Biochemist: The target is the intracellular proteinase inhibitor from Salisediminibacterium halotolerans.

Target sequence: MRRLLDLVILTFFLTACGEAEENYEKQKSGTLEHEGLLMETKIEHRDDETEISIQVTNKSDHPESFTISDGHAFDIRLLDEKGNVQYDFAEGKMFTQAVITEELESDETHEWTETLPADVYRNEKIAAAEVTVRIDEWRGNAVTDDDLRIEKPWDL

Starting minibinder: QEFLSPEEEERLFDEMIDLMIEEGIDVEVDRERREIILDLDPEQYEKMRRIHERFGVDMSGVPIGKIIYQMGPDFLVEIAERLRERQ

Modelled complex:
């Protein structure tokens, strides 16, 4: 009786610990869904650079399109532990005025990839990356930056 | 900060087209709409990116493939300033 109860208690703790790790991994992958558009962010750290992948997937069961009004299709801000911005991808940049219309089939993904050289973050205590996808419309409705924004732990 | 006359805007639009053609980018132009229609393969995309990088214009959000490039007055003013600095 006592050994069986101890096994049940241990199994519960291992299960709860596994769920916390699984939720942490989901937070690290940075996933958000808005009106059938799945946004995912992945961060891969390397010796001299960090690659940030930003994906949007049409999770509806029919083709959908989105429009970007200029070349400023995404933002990346690196935040310290106090929430202060230490790097802003858009700061001091000018973007094209290219109107971009993409059509995504069901389950089709569009991806942006940005590589940050270590010089932009090495001397800072970065805690998180705030990633935004800037789409004007989705399924005929206006989209705001707040609808497609993920804050993902930096994990270094 | 300057503004451009319609004649200056047209001239700068033409200069941007000429720069793309000189780099070997295939362009289709709709002058009435002031649009450049592009179908960029990976090599042409990199050439476009390098042209824009020289002017501090980021193309990371622009996809490879078919795009319609519209050039507004504020963009042309900035390009004009950067072209003068190249002289």
């Amino acid at each position: 009786m006592r050994r069986l109860l101890d096994l049940v208690i241990l199994t519960f703790f291992l299960t709860a610990c596994g769920e916390a790790e699984e939720n942490y991994e989901k937070q690290k992958s940075g996933t958000l869904e808005h009106e059938g558009l799945l946004m995912e962010t992945k961060i891969e750290h390397r010796d001299d650079e960090t690659e940030i992948s930003i994906q949007v997937t049409n999770k509806s069961d029919h083709p959908e399109s989105f429009t970007i009004s200029d070349g400023h299709a995404f933002d990346i801000r690196l935040l310290d532990e106090k929430g202060n911005v230490q790097y802003d991808f858009a700061e001091g940049k000018m973007f094209t005025q290219a109107v971009i219309t993409e059509e995504l089939e069901s389950d089709e993904t569009h991806e942006w990839t940005e590589t940050l050289p270590a010089d932009v973050y090495r001397n800072e205590k970065i805690a998180a990356a705030e990633v935004t996808v800037r789409i004007d419309e989705w399924r005929g409705n206006a989209v705001t930056d707040d609808d497609l924004r993920i804050e993902k732990p930096w994990d270094l | 900060q300057e503004f451009l006359s319609p004649e200056e805007e047209e001239r700068l639009f033409d200069e941007m087209i000429d720069l793309m053609i000189e780099e070997g980018i295939d362009v289709e132009v709709d002058r009435e709409r002031r649009e450049i229609i592009l179908d960029l393969d990976p090599e042409q995309y990199e050439k476009m990116r390098r042209i824009h990088e020289r002017f501090g214009v980021d193309m990371s959000g622009v996809p490879i493939g078919k795009i319609i490039y519209q050039m507004g007055p504020d963009f042309l003013v900035e390009i004009a300033e950067r072209l003068r600095e190249r002289q």

Structural biologist: The structures here are computed, so every effect on binding is a prediction rather than a measurement.

Biochemist: What does F75V do in the binder's third helix?

Structural biologist: It makes a poorer predicted binder than the starting design, our reference. F75 lies against the target's M94 and Q97, and valine may be too short to fill that space, though the mutant cannot be placed reliably.

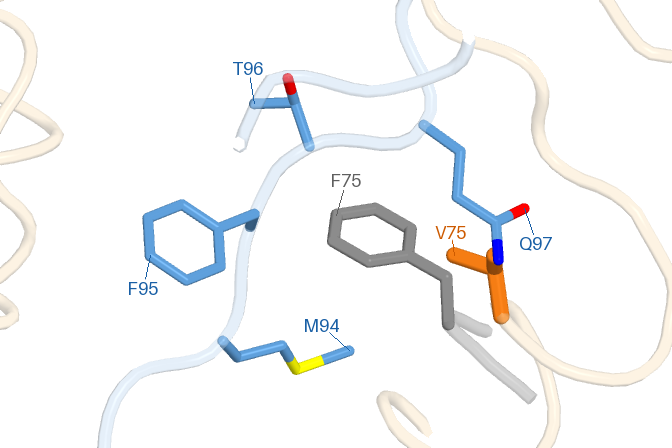
F75V overlaid on the reference pose near target M94 and Q97, with the old side chain gray, the new one orange and target residues blue. Each close-up shows one of several predicted models, with close polar atoms joined by dashes; only those that persist from model to model count as bonds in the text.

Biochemist: What about D58P with S60K, in a binder loop?

Structural biologist: That is a far poorer predicted binder, with no dependable pose. In the reference, D58 forms a salt bridge with target K93 and a backbone hydrogen bond with M94, while S60 hydrogen-bonds to target E114. Proline lacks both the charge and the backbone NH, but either change could be responsible.

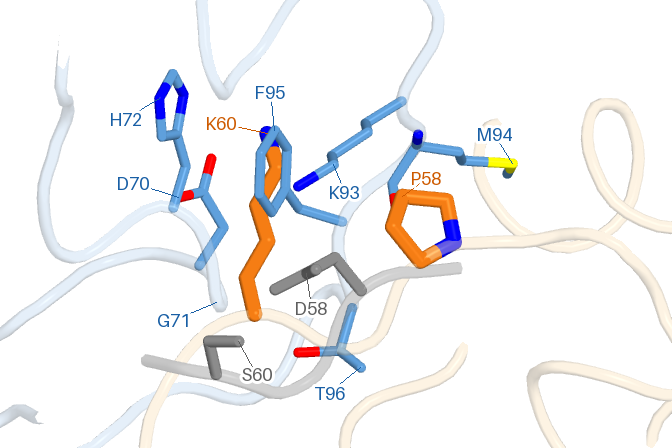
D58P and S60K overlaid on the reference pose, near target H72, K93 and M94.

Biochemist: And I67P, Y69F and R82H together?

Structural biologist: Predicted binding is about the same, so the reference stays. F69, in the binder's third strand, keeps tyrosine's contacts with target T96 and A98 but loses Q97. H82 reaches target M94, and P67 makes no lasting contact.

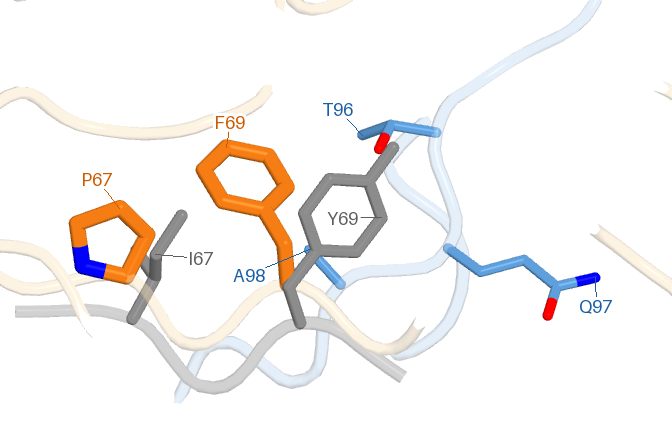
Y69F and I67P, with target T96, Q97 and A98.

Biochemist: How does D58E with M59A fare?

Structural biologist: The mutant is a poorer predicted binder, and its placement is uncertain. Glutamate keeps the charge, but its extra length may spoil the pairing with target K93. M59 only grazes target T96, though its loss could matter too.

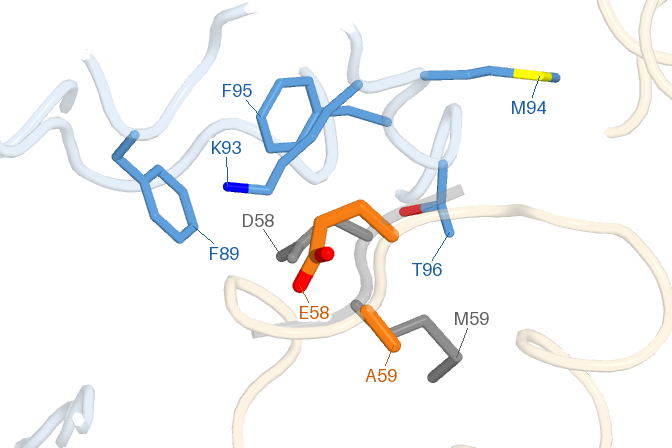
D58E and M59A beside target K93, F95 and T96.

Biochemist: Take P63R, I68V and D74L.

Structural biologist: They give a poorer predicted binder, without a trustworthy pose. Binder P63 rests on target I100, a greasy surface that may not suit arginine. Binder I68 pairs with target V99 through its backbone, which valine could also do, and D74 has no steady partner.

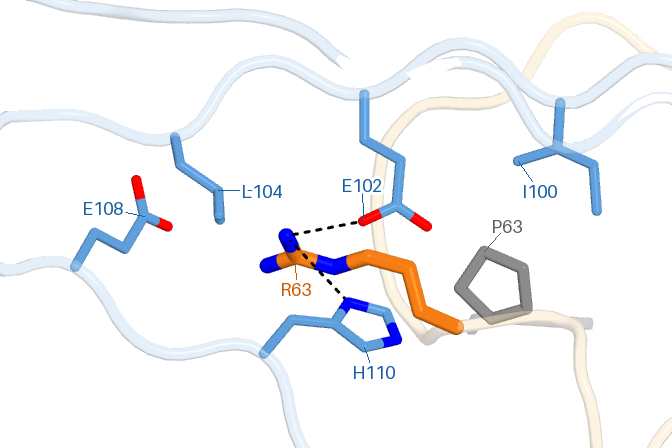
P63R near target I100, E102 and H110.

Biochemist: What happens with D58Y, G61K and F75V?

Structural biologist: This is a poorer predicted binder, and where it sits is unclear. F75V is already unfavorable alone. Tyrosine also removes the charge facing target K93, and lysine may strain the loop where G61's backbone hydrogen-bonds to target W112.

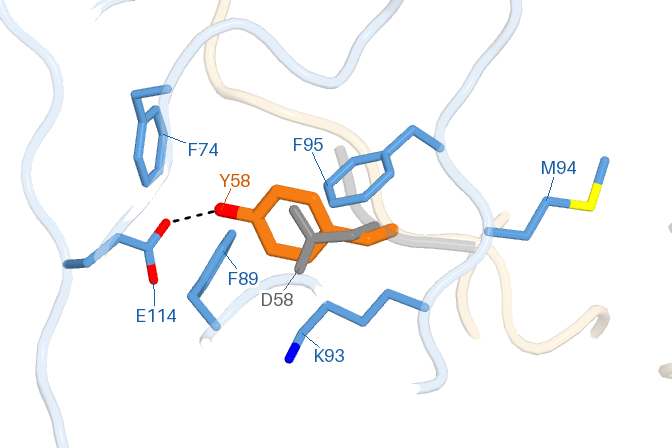
D58Y near target F89, K93 and F95.

Biochemist: And P63L, Y69F and V77A?

Structural biologist: A better predicted binder results, and it becomes the reference. Where proline meets only target I100, leucine also reaches F66, H110 and W112, a largely aromatic patch suited to a nonpolar side chain. F69 lies on target T96 and A98, and A77 stays off the interface. Leucine is the likeliest contributor, but it is not tested alone.

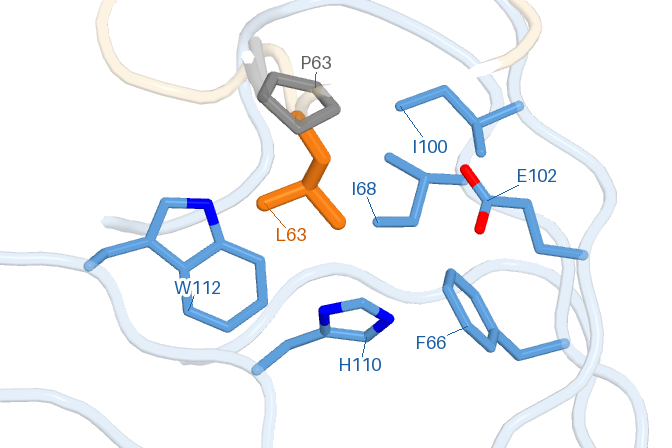
P63L among target F66, I100, H110 and W112.

Biochemist: What comes of D58W with Q70E?

Structural biologist: We get a far poorer predicted binder that cannot be positioned with confidence. Tryptophan cannot replace the salt bridge to target K93. Binder Q70 pairs its backbone with target Q97 and leans on V99, where a charge may be unwelcome.

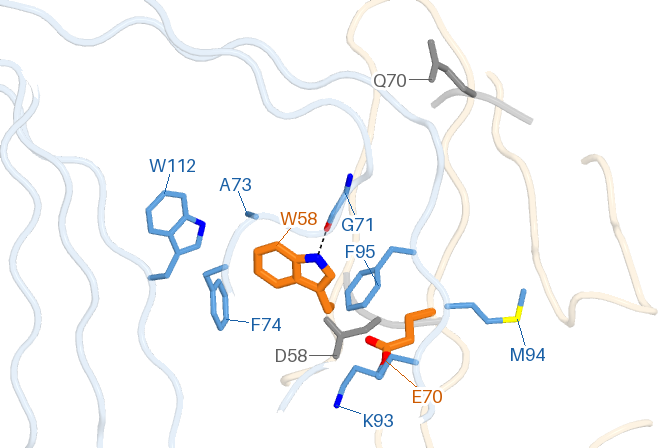
D58W and Q70E, with target F74, K93, F95 and W112.

Biochemist: How about V57A, K66R and R82P?

Structural biologist: That mutant is a poorer predicted binder. V57, in the binder's loop, covers target M94, F95 and T96, whereas alanine reaches only M94. Binder R82 and F75 also contact M94 in the reference, and both contacts vanish, perhaps because proline at 82 disturbs their helix. Position 66 stays peripheral.

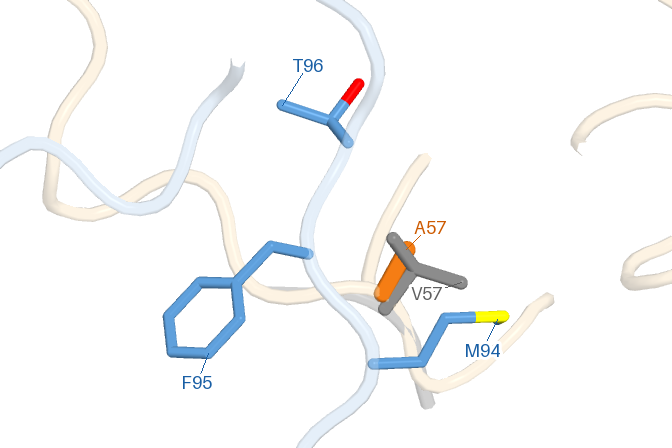
V57A beside target M94, F95 and T96.

Biochemist: Suppose the changes are I64K, K66L and F69Y.

Structural biologist: Then it is a far poorer predicted binder, with an unresolved pose. Binder I64 and K66 only brush the target near E102, and the starting design accommodates tyrosine at 69, so the contacts don't explain the drop.

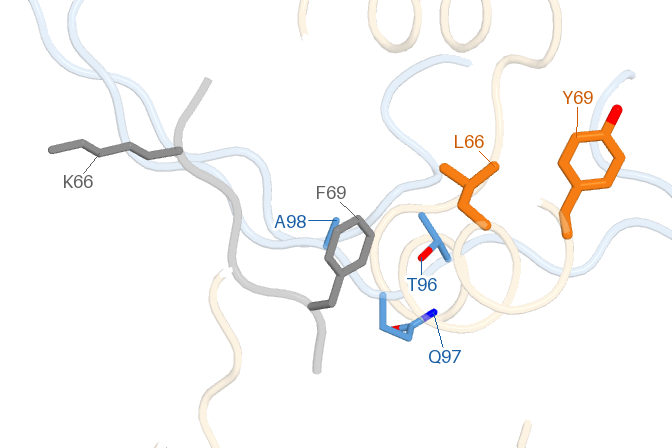
F69Y and K66L overlaid on the reference pose, with target T96, Q97 and A98.

Biochemist: What of the binder changes H52T and I68H?

Structural biologist: They make a poorer predicted binder. H52, in the second helix, hydrogen-bonds to target T96, while the shorter threonine loses touch. H68 gives up the backbone bond to target V99, and binder Q70 slips off V99 too, suggesting looser strand pairing.

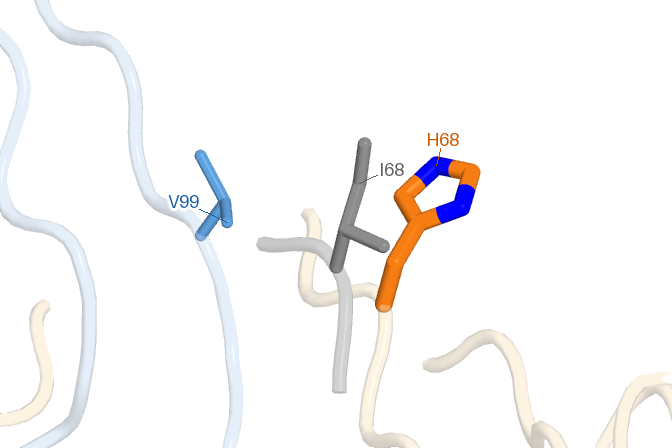
Binder I68H beside target V99.

Biochemist: And I64P with I79L?

Structural biologist: The pair yields a better predicted binder, our new reference. The changed residues keep their roles: P64 skims target E102, and L79, in the third helix, touches M94. Binder M59 and V62 gain contacts with target T96 and I100, while L63 loses F66 and W112. Proline may stiffen the loop, but these mixed shifts give no clear explanation.

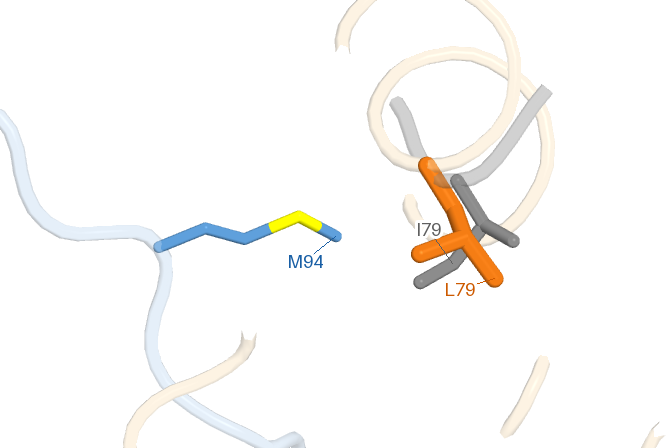
I79L beside target M94.

Biochemist: What do H52D, D58E and F69R do?

Structural biologist: They produce a far poorer predicted binder. D52 loses the hydrogen bond to target T96. E58 retains the backbone bonds to target M94 and T96, but not the K93 salt bridge, so charge alone seems insufficient. R69 hydrogen-bonds to T96 but gives up the ring's packing against T96 and A98.

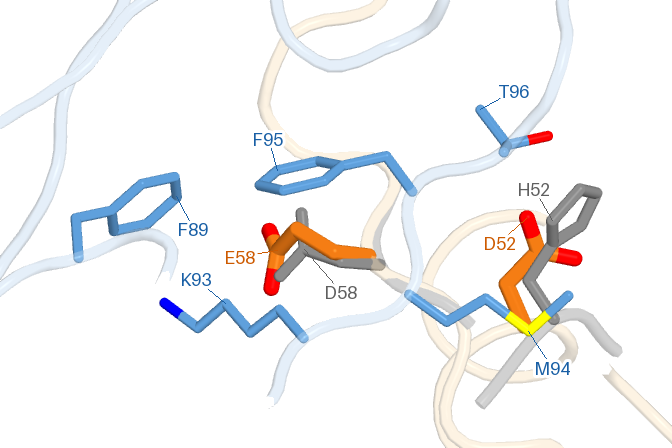
D58E and H52D near target F89, K93 and T96.

Biochemist: What about R82H by itself?

Structural biologist: It is a better predicted binder and takes over as the reference. Histidine keeps the contact with target M94 but drops arginine's hydrogen bond to the G92 backbone. Binder L63 regains target W112, and H52 settles against T96 as M59 leaves it. A compact ring may suit the methionine, although the earlier mutant combining R82H with other changes shows no gain.

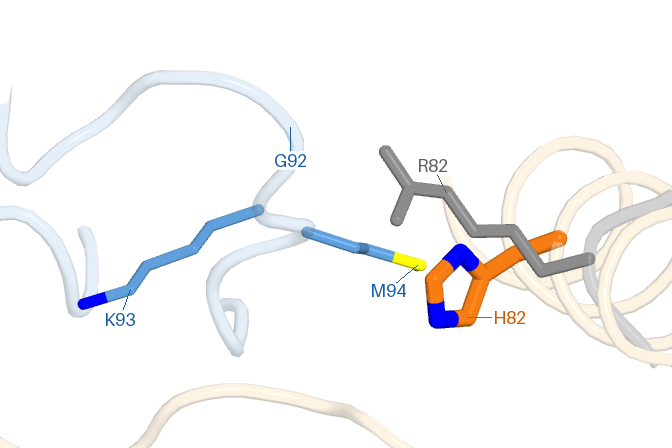
R82H near target G92, K93 and M94.

Biochemist: How does L63F with F69N turn out?

Structural biologist: It comes out a poorer predicted binder. F63 spreads over target F66, I68, I100, E102 and H110 but loses W112. N69 hardly engages target T96 and A98, and binder H52 loses its hydrogen bond to T96. Wider contact at 63 may not repay losing the ring at 69, or may itself be disruptive.

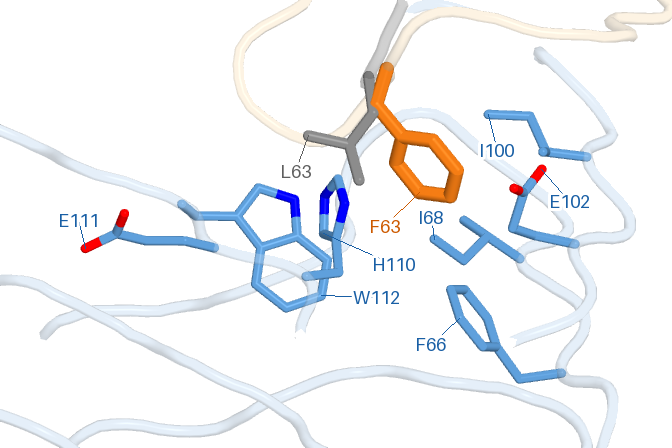
L63F among target F66, I100, H110 and W112.

Biochemist: And V27A with I67P?

Structural biologist: This mutant is a better predicted binder, so it becomes the reference. In the binder's loop, P67 sits against target I100, which isoleucine only skirts. Binder L63 recovers target F66, while V62 leaves I100. Proline's nonpolar ring plausibly fits here, but it makes no such contact in the earlier I67P mutant, and A27, off the interface, could contribute indirectly.

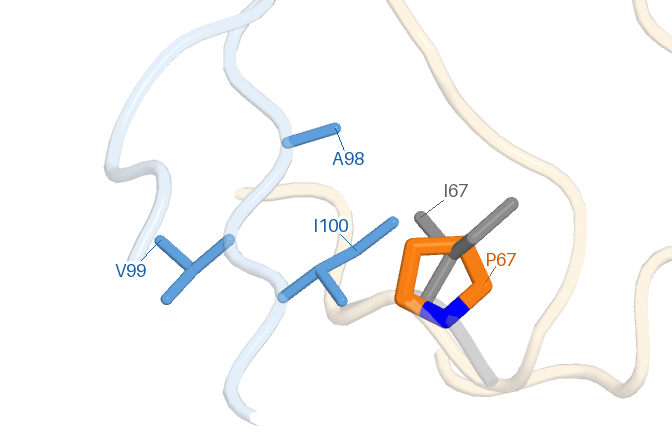
I67P beside target A98, V99 and I100.

Biochemist: What is the effect of H52E and F75Q?

Structural biologist: The result is a far poorer predicted binder with no reliable pose. H52 hydrogen-bonds to target T96, and F75 now covers M94, T96 and Q97. Trading both rings for flexible polar chains probably strips the packing around T96.

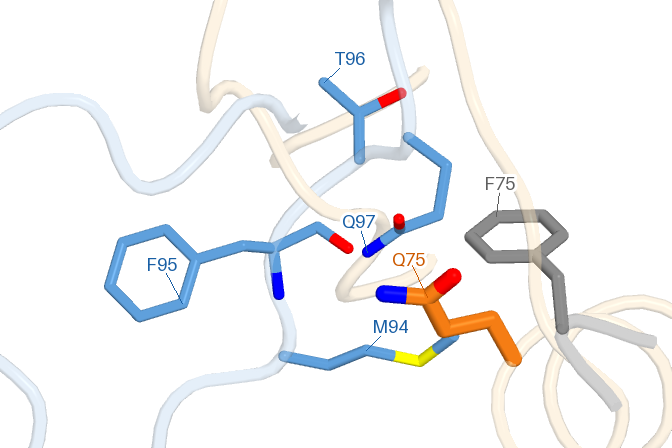
F75Q overlaid on the reference pose, near target M94, T96 and Q97.

Biochemist: And E78M, in the binder's third helix?

Structural biologist: It is neither a better nor a poorer predicted binder to any clear degree, so the reference stands. Glutamate lies against target M94, while methionine only grazes it. Neither the charge nor added hydrophobicity seems decisive here.

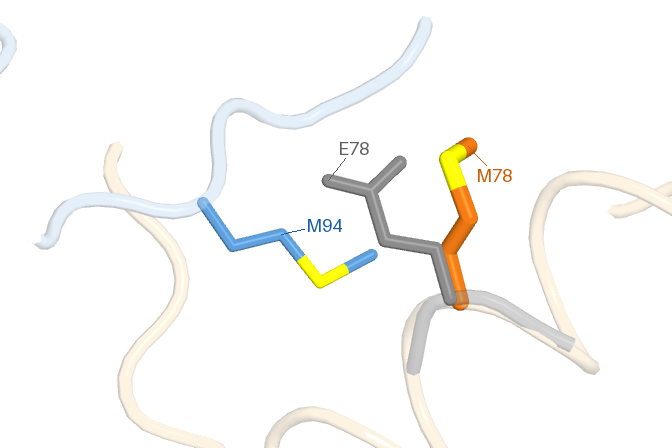
E78M beside target M94.

Biochemist: Which design is best overall?

Structural biologist: The current reference, a far better predicted binder than the start, with a confidently modelled interface. It carries V27A, P63L, I64P, I67P, Y69F, V77A, I79L and R82H.

Final sequence: QEFLSPEEEERLFDEMIDLMIEEGIDAEVDRERREIILDLDPEQYEKMRRIHERFGVDMSGVLPGKPIFQMGPDFLAELAEHLRERQ

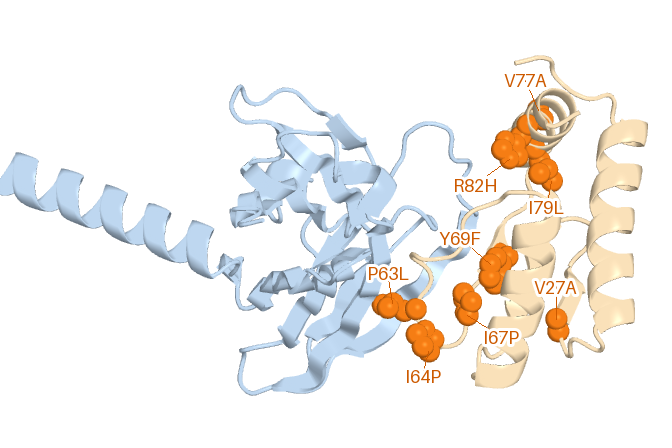
The final complex, with the target pale blue, the binder pale orange and side chains that differ from the start as orange spheres.

Biochemist: So what does this target want from a binder?

Structural biologist: The predictions favor backbone pairing surrounded by close, mostly nonpolar packing. Binder I68 and Q70 pair with target V99 and Q97, and D58 with target M94 and T96. Aspartate at 58 also supplies the salt bridge to K93.

Around target M94 through A98, they favor valine at binder position 57, phenylalanine at 75, an aromatic ring at 69 and a hydrogen-bonding histidine at 52. Leucine at 79 and histidine at 82 add to the cover of M94, while 78 tolerates methionine. Leucine at 63 suits the target's F66, H110 and W112 patch, with G61 bonding to W112 and proline at 67 resting on I100.

They disfavor replacing D58 or H52, shrinking V57 or F75, putting arginine or asparagine at 69, and putting proline in the helix at 82. Most of those changes come in combinations, so their individual effects are inferred. The most direct predictions are for keeping F75 and for histidine at 82 in the improved design.